# Designing a nanobody against an Anaerolineales nucleotidyltransferase domain

The target is a nucleotidyltransferase domain-containing protein from an Anaerolineales bacterium.

Target sequence: MVAQPILDNIQRYIHALEQHGLSVSQVALFGSYASGQTNEWSDIDLIVISPSFDGSVSIEDVNLLWHTTLEVDNRIEPIACGQKQWQEDMVTPLLNVARREGIVIKPVAEPA

Starting nanobody, numbered sequentially along the chain: EVQLVESGGGLVQAGGSLRLSCVASGIDISFYYLAWYRQPPGNERDWVATIYRRYIYYADSVKGRFTVSRDNAKNTLYLQMNSLEPEDTATYYCWDFQLKIWGQGTLVTVSS

Predicted structure:
């Protein structure tokens, strides 16, 4: 079970990314907050899933993900992942862990 | 402009050890998901080990023998390989998950 303040910050992060022009299909929360073994210093580990990442991911894309954490919650640690990659890549260990043990969160329509 | 350069490969007797290095330029590796892959002669690339922040994963075939680590100050990823066997013979590649960039590889040959 993920605490509501964490879910709210994830939605704020998704919304901030969309305001910077990134279409976010969903995010996968993994690690401490997905397992429930958290403390006040725990990172919010997110896989950010976007069709924009299905081609290539640039340094600028990675910088956008990290820079946007400063606007919302600097505990957020993002990884870029393509939409097709999320659906089809069954060999990358972090993706498999996130699918098995993580929590998928889809954007809500209303801004925070 | 982003480059991953592997080194440390060579010829080693079975039971021996080698340490591979992957020096990155153009990125700060502390923010990136990095992996070691290997390609045995005449075969496809196989995943070996992954490191992202505090998350470290190993293929079953190398658990207990190989250790991945990084030195953020030197922007370098390492693979310590112990108890080497002839089936470990391969070209070893450093890879970045997000940018989908490969190094040029370093050849490891393990003789009987």
């Amino acid at each position: 079970m993920v605490a509501q303040p964490i879910l709210d910050n994830i939605q704020r992060y998704i919304h901030a990314l969309e305001q910077h022009g990134l279409s976010v299909s969903q995010v996968a929360l993994f690690g401490s907050y997905a397992s429930g073994q958290t403390n006040e210093w725990s990172d919010i580990d997110l896989i950010v899933i976007s069709p924009s990442f299905d081609g290539s991911v640039s340094i600028e894309d990675v910088n956008l993900l990290w820079h946007t954490t400063l606007e919302v919650d600097n505990r957020i640690e993002p990884i870029a992942c393509g939409q097709k990659q999320w659906q089809e890549d069954m060999v990358t260990p972090l993706l498999n862990v996130a699918r098995r043990e993580g929590i998928v969160i889809k954007p809500v329509a209303e801004p925070a | 402009e982003v480059q991953l350069v592997e080194s440390g490969g060579g010829l080693v007797q079975a039971g021996g050890s080698l340490r591979l290095s992957c020096v990155a330029s153009g990125i700060d590796i502390s923010f990136y998901y990095l992996a070691w892959y290997r390609q045995p002669p005449g075969n496809e690339r196989d995943w070996v080990a992954t490191i992202y922040r505090r998350y470290i994963y190993y293929a079953d075939s190398v658990k207990g023998r190989f250790t991945v680590s990084r030195d953020n100050a030197k922007n370098t990823l390492y693979l310590q390989m112990n108890s080497l066997e002839p089936e470990d013979t391969a070209t070893y590649y450093c890879w970045d998950f997000q940018l989908k960039i490969w190094g040029q590889g370093t050849l490891v040959t393990v003789s009987s």

All structures and binding changes here were computed from modelled interfaces, not measured.

## Tyrosines in CDR2 and CDR1

Trial 1 made Y55→T in the binder's CDR2, where the tyrosine lay against target F30, G31 and D45 and hydrogen-bonded to D45. Judged against the parent, the variant's predicted hold was neither firmer nor looser. Threonine only grazed D45, so the tyrosine's contacts were probably worth little. The starting design remained the parent.

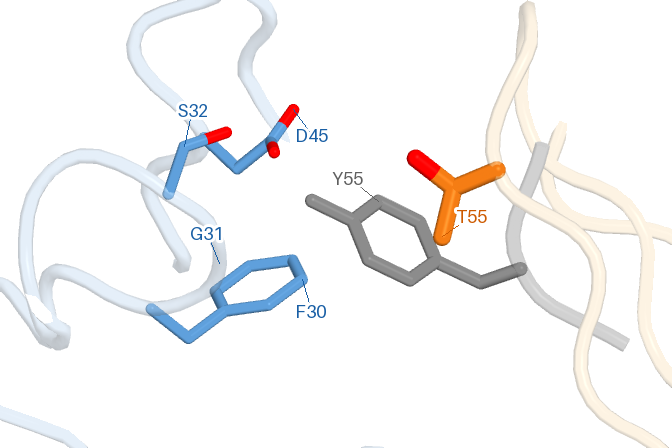
Y55→T near target F30, G31 and D45, with the old side chain gray, the new one orange and target residues blue. Dashes in these pictures mark polar contacts in a single prediction; the text goes by what most predictions agree on, which may be fewer bonds.

Trial 2 made Y33→N in CDR1. The tyrosine had touched target I79, T92 and L94 and hydrogen-bonded to L94's backbone. With this mutation, predicted binding improved. Asparagine hardly reached L94, but binder Y37, L99 and K100 gained contacts with target V91, V57 and the F53 backbone, respectively. Removing a bulky ring may have let the nanobody settle more closely. This became the parent.

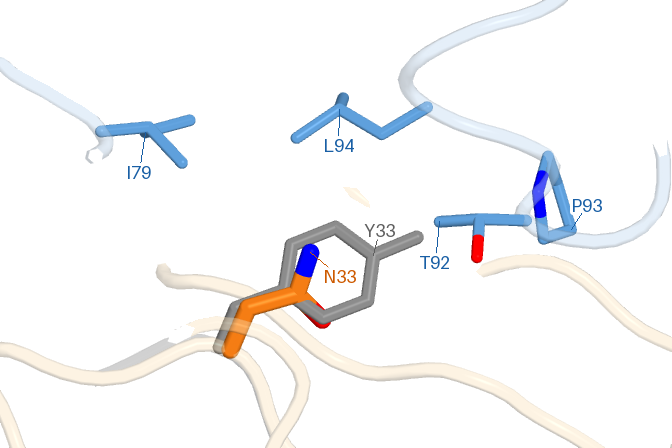
Y33→N beside target I79, T92 and L94.

## The hydrophobic surface from target V62 to V97

Trial 3 combined R53→H, Y55→N and Y57→F in CDR2 with F97→N in CDR3. On the target, the arginine had paired with E77, the first tyrosine had met F30, D45 and L94, and the second had covered P93, L94 and V97. The phenylalanine had nestled among I79, C81, Q85, T92 and L95. Together they greatly weakened modelled binding. Binder H53 lacked the salt bridge and N97 merely brushed target Q85 and T92, while N55 and F57 kept some contacts. Lost charge pairing and hydrophobic burial were both plausible causes, and the parent stayed.

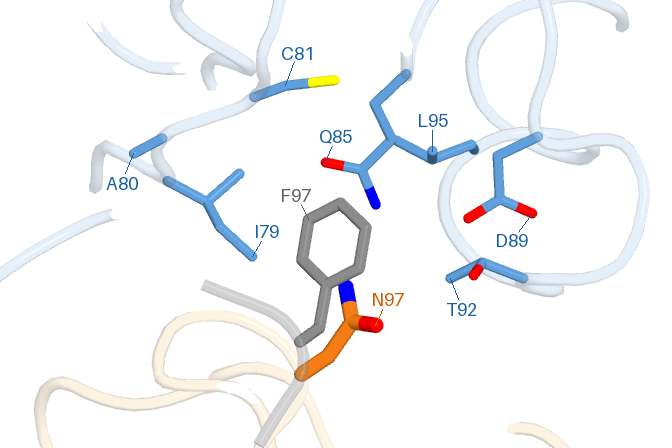
F97→N among target I79, C81, Q85, T92 and L95.

Trial 4 paired Y32→D in CDR1, where the ring rested on target V62, with Y57→D, replacing the ring over target P93, L94 and V97. The variant was expected to fall far short of the parent. It could not be placed reliably on the target. Burying carboxylates against nonpolar side chains is costly, which could have applied at either position.

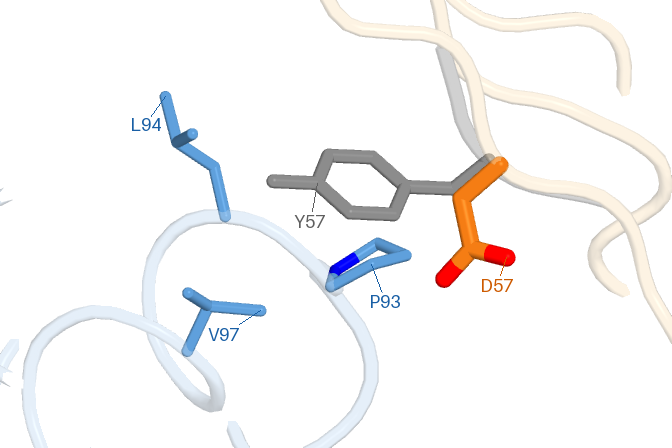
Y57→D near target P93, L94 and V97, with the variant overlaid on the earlier design's pose.

Trial 5 paired Y57→D, over that same patch, with F31→L in CDR1, where phenylalanine leaned on target W66. Against the parent, this was predicted to make a much poorer binder. Leucine still reached W66, but aspartate found no lasting partner. The uncovered patch was a likely contributor, though the two mutations were not separated.

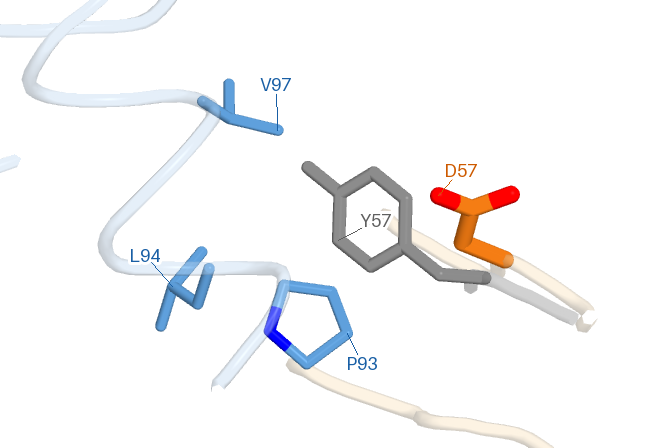
Y57→D beside target P93, L94 and V97.

Trial 6 combined F31→L, facing target W66, with F97→P, replacing the ring in the pocket around target I79 and L95. The computed effect was strongly unfavorable, and no dependable binding arrangement emerged. Proline might both have underfilled the pocket and distorted the CDR3 backbone.

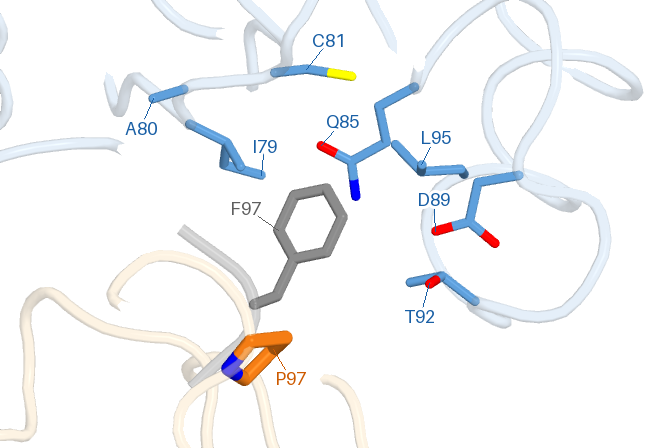
F97→P at the pocket formed by target I79, Q85, T92 and L95.

Trial 7 tested Y57→G alone, removing the side chain that covered target P93, L94 and V97. The variant's predicted grip was far looser than the parent's. Glycine made no sustained contact, and binder Y37, Y55 and F97 each lost one too. This single mutation suggested that the patch needed nonpolar cover, although added backbone flexibility may also have mattered.

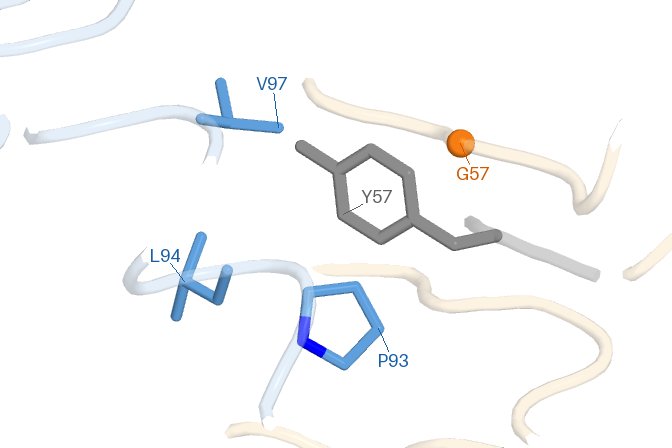
Y57→G opposite target P93, L94 and V97.

## Target W66, the acidic patch and the CDR3 contacts

Trial 8 made Y32→F, Y52→P, R54→K and Y55→F. Binder Y32 had touched target V62, and Y52 had met target I79 and hydrogen-bonded to the P78 backbone. Binder R54 had formed salt bridges with target D43, D45 and E77, while Y55 had hydrogen-bonded to D45. With all four introduced, predicted binding weakened sharply. Binder F32 still met V62, but P52 and F55 shifted to target L94 and G31, and lysine held no partner. CDR2 had lost much of its polar network, a likely cause that could not be pinned on one mutation.

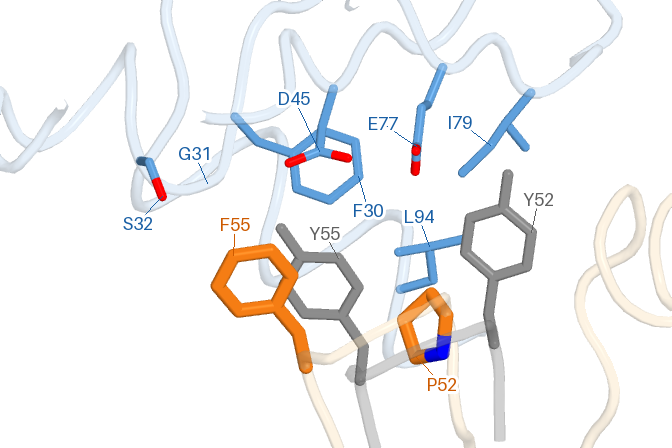
Y55→F and Y52→P near target F30, G31, D45, I79 and L94.

Trial 9 made R53→Y, at the salt bridge to target E77, plus Q98→L, L99→F and K100→G in CDR3. On the target, the glutamine had touched V62 and I79 and hydrogen-bonded to the A80 backbone. The leucine had met V57 and S58, and the lysine had bonded to the backbone of F53, D54 and G55. The set severely weakened binding in the prediction. No trustworthy complex was obtained, perhaps because so many polar groups went at once.

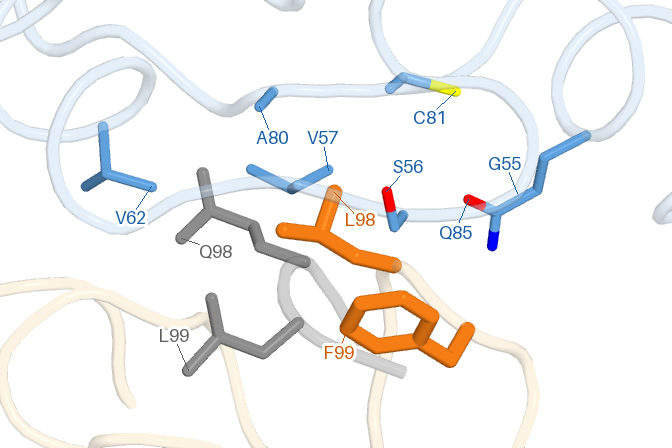
Q98→L and L99→F near target V57, V62, A80 and Q85.

Trial 10 isolated F31→L, replacing the ring against target W66. The variant was expected to fall short of the parent. Leucine kept the contact, but probably matched the flat indole less well than an aromatic ring did. The milder loss here implied that the other mutations in trials 5 and 6 had added damage.

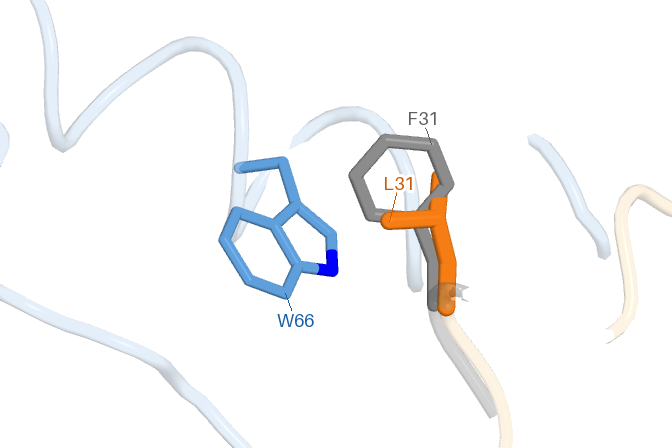
F31→L against target W66.

Trial 11 combined F31→M, Y32→V, R53→N and K100→H. The old residues had engaged target W66, V62, E77 and the F53–G55 backbone, respectively. Relative to the parent, they were predicted to leave a far poorer binder. Methionine reached target V62 and W66, asparagine hydrogen-bonded to D43 and E77, and histidine to Q85, while valine lost touch. The new bonds apparently did not make up for the missing rings and positive charges.

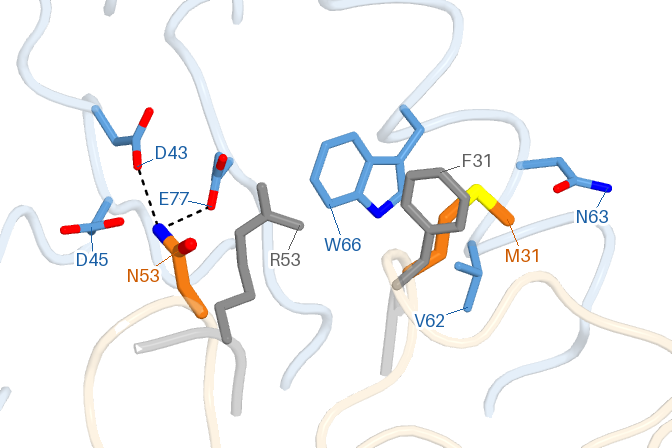
R53→N and F31→M near target D43, V62, W66 and E77.

Trial 12 tested R54→S, replacing the arginine that bridged target D43, D45 and E77. The modelled effect on binding was very unfavorable. Serine, short and uncharged, engaged none of them. Since lysine had also failed to engage in trial 8, arginine's reach and broad guanidinium group probably mattered along with its charge.

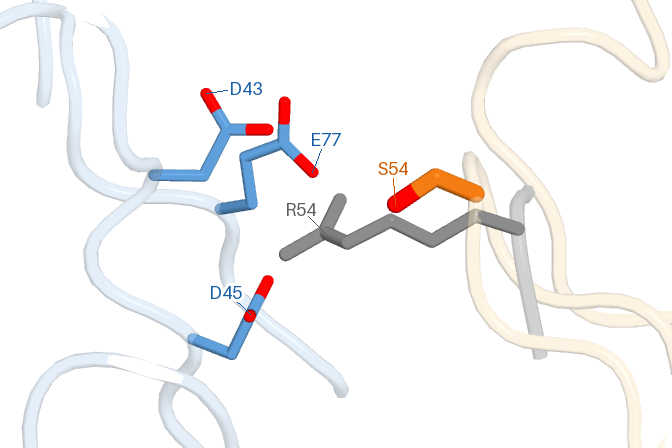
R54→S facing target D43, D45 and E77.

Trial 13 paired G26→F, at a CDR1 position that skimmed target I59, with F97→Q in the pocket around target I79 and L95. The variant's computed hold was looser than the parent's. The new ring still only skimmed I59, and glutamine retained just target T92. A polar side chain in that largely hydrophobic pocket seemed the likelier culprit.

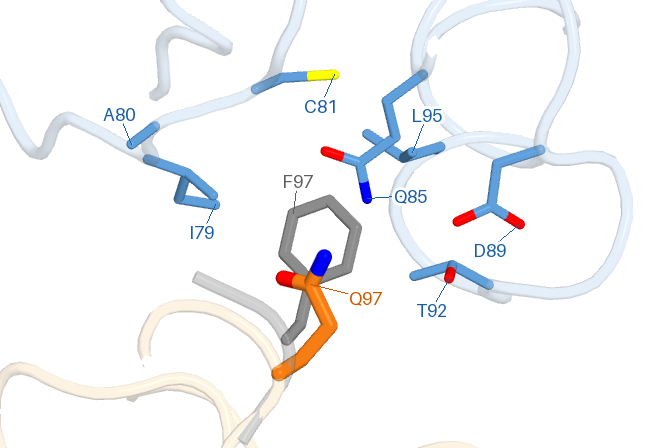
F97→Q among target I79, Q85, T92 and L95.

Trial 14 made F31→W, enlarging the ring that faced target W66. With it in place, predicted binding weakened. Tryptophan still met W66, so the contacts did not explain the loss. The Y33→N design remained the parent.

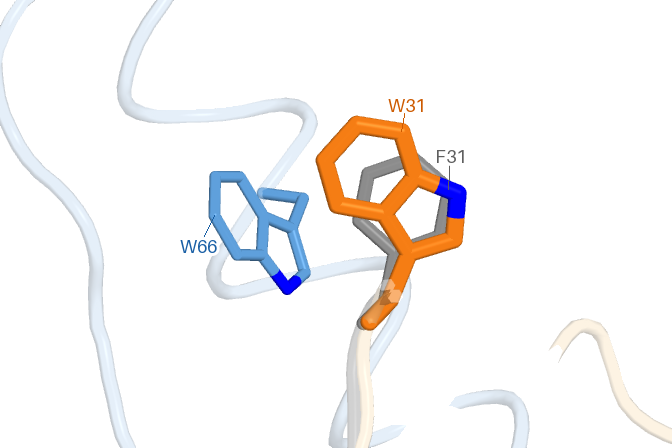
F31→W against target W66.

## The CDR2 face and its neighbors

Trial 15 combined F31→L, L34→M, Y52→W and Y55→V. Binder F31 had touched target W66, and L34 had no regular partner. Binder Y52 had met target P78 and I79, and Y55 had met target F30, D45 and L94. Together the mutations strengthened predicted binding. The new tryptophan spanned target F30, W66, E77, P78 and I79 and hydrogen-bonded to D45. Binder L31 added a backbone hydrogen bond to W66, V55 touched F30, and M34 stayed out of contact. The indole's broad footprint was an attractive explanation, especially as F31→L alone had hurt, but it was not isolated. All four were carried forward.

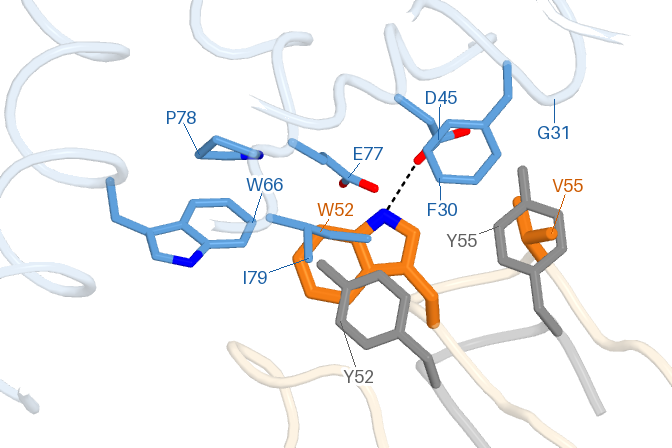
Y52→W and Y55→V among target F30, D45, W66, P78 and I79.

Trial 16 made W52→I, replacing the indole that stretched from target F30 to I79. The variant was expected to fall well below its parent. Its position on the target could not be modelled with confidence. Isoleucine is smaller and has no side-chain hydrogen-bond donor, so hydrophobicity alone seemed insufficient here.

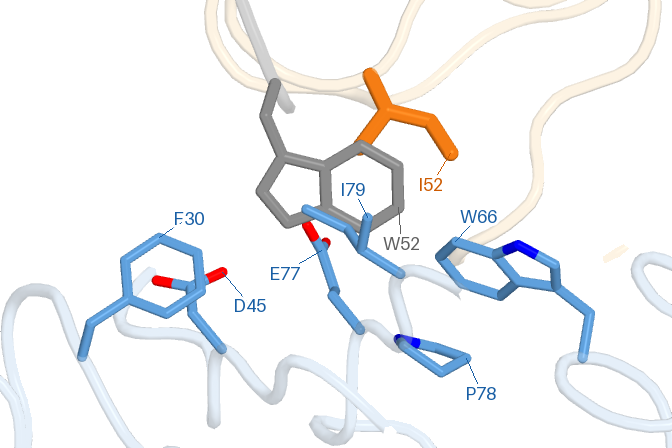
W52→I near target F30, D45, W66 and I79.

Trial 17 made F97→L, where the ring contacted target I79, Q85, T92 and L95. Against the parent, this was predicted to give a much poorer binder. Leucine kept only T92. Even a nonpolar substitute lost most of the pocket, suggesting that the ring's size and shape were what fitted.

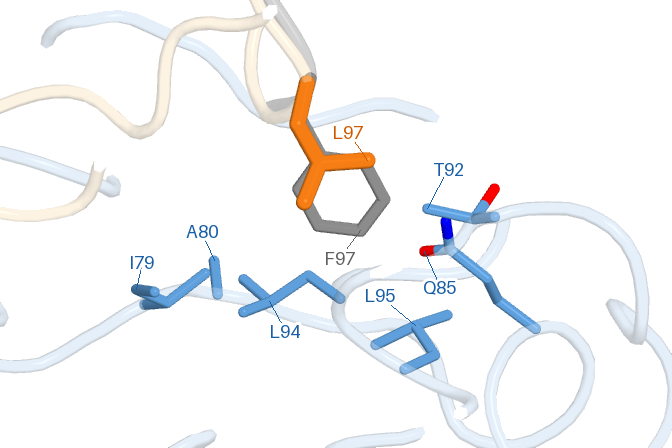
F97→L among target I79, Q85, T92 and L95.

Trial 18 made V55→R, where valine touched target F30. The computed effect was about neutral. Arginine met target G31, hydrogen-bonded to S32 and formed a salt bridge with D45. The cost of desolvating and ordering it may have cancelled those gains, consistent with the tolerance seen in trial 1. The parent kept valine.

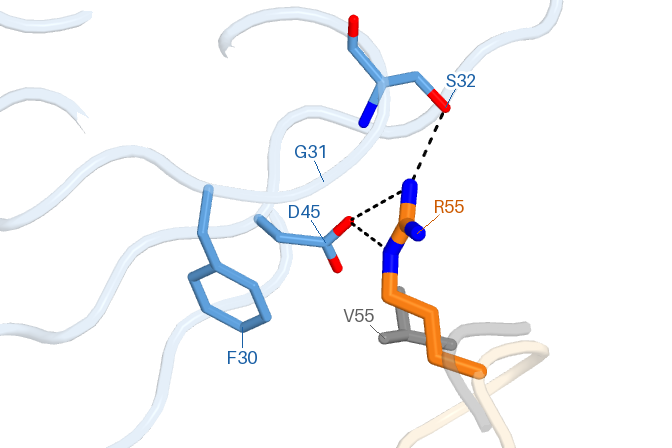
V55→R near target F30, G31, S32 and D45.

Trial 19 paired L31→Y, where leucine contacted and backbone-bonded to target W66, with Y57→L, where tyrosine now covered only target L94 and V97. Judged against the parent, the variant's predicted hold was firmer. Tyrosine kept both W66 interactions, and leucine reached target P93 as well as L94 and V97. Binder N33 and W52 also gained contacts with target I79 and L94, respectively. A restored ring and snugger nonpolar cover could each have helped, and both mutations were kept.

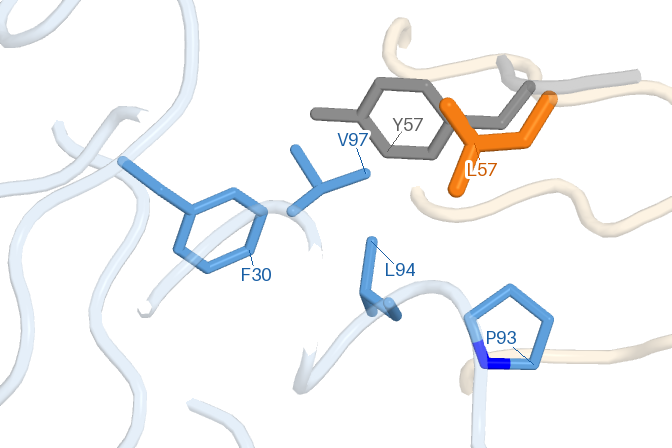
Y57→L beside target P93, L94 and V97.

## The whole interface

The trial 19 design was the best overall, with a confidently modelled interface and far better predicted binding than the start. It carried F31→Y, Y33→N, L34→M, Y52→W, Y55→V and Y57→L.

Final sequence: EVQLVESGGGLVQAGGSLRLSCVASGIDISYYNMAWYRQPPGNERDWVATIWRRVILYADSVKGRFTVSRDNAKNTLYLQMNSLEPEDTATYYCWDFQLKIWGQGTLVTVSS

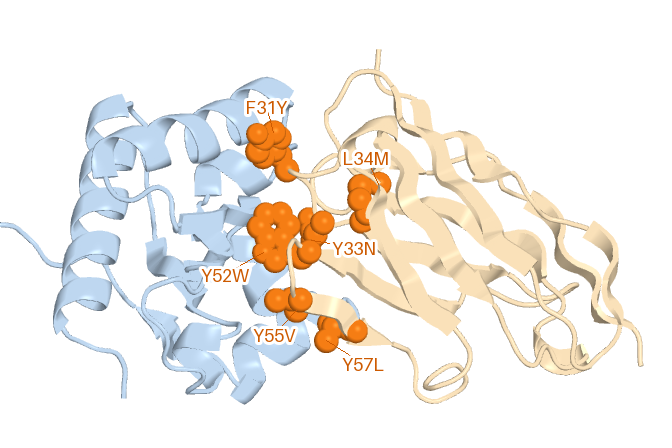
The final complex, with the target pale blue, the binder pale orange and side chains differing from the start as orange spheres.

The predictions favored three well-fitted hydrophobic anchors on the binder. These were tryptophan at 52 across target F30, W66 and I79, phenylalanine at 97 against target I79, T92 and L95, and a nonpolar side chain such as leucine at 57 over target P93, L94 and V97. They also favored arginine at 54 facing the acidic patch around target D43. Binder R53 at target E77, Y32 at V62 and Q98 at the A80 backbone looked worth keeping, though none was tested alone.

At binder position 31, a medium-sized aromatic ring appeared to suit target W66, and at 33, asparagine beat tyrosine. Position 55 was tolerant, and extra contacts there brought no predicted gain. The predictions argued against shrinking 52 or 97, stripping the charge from 54, or facing the target's hydrophobic patches with aspartate or glycine.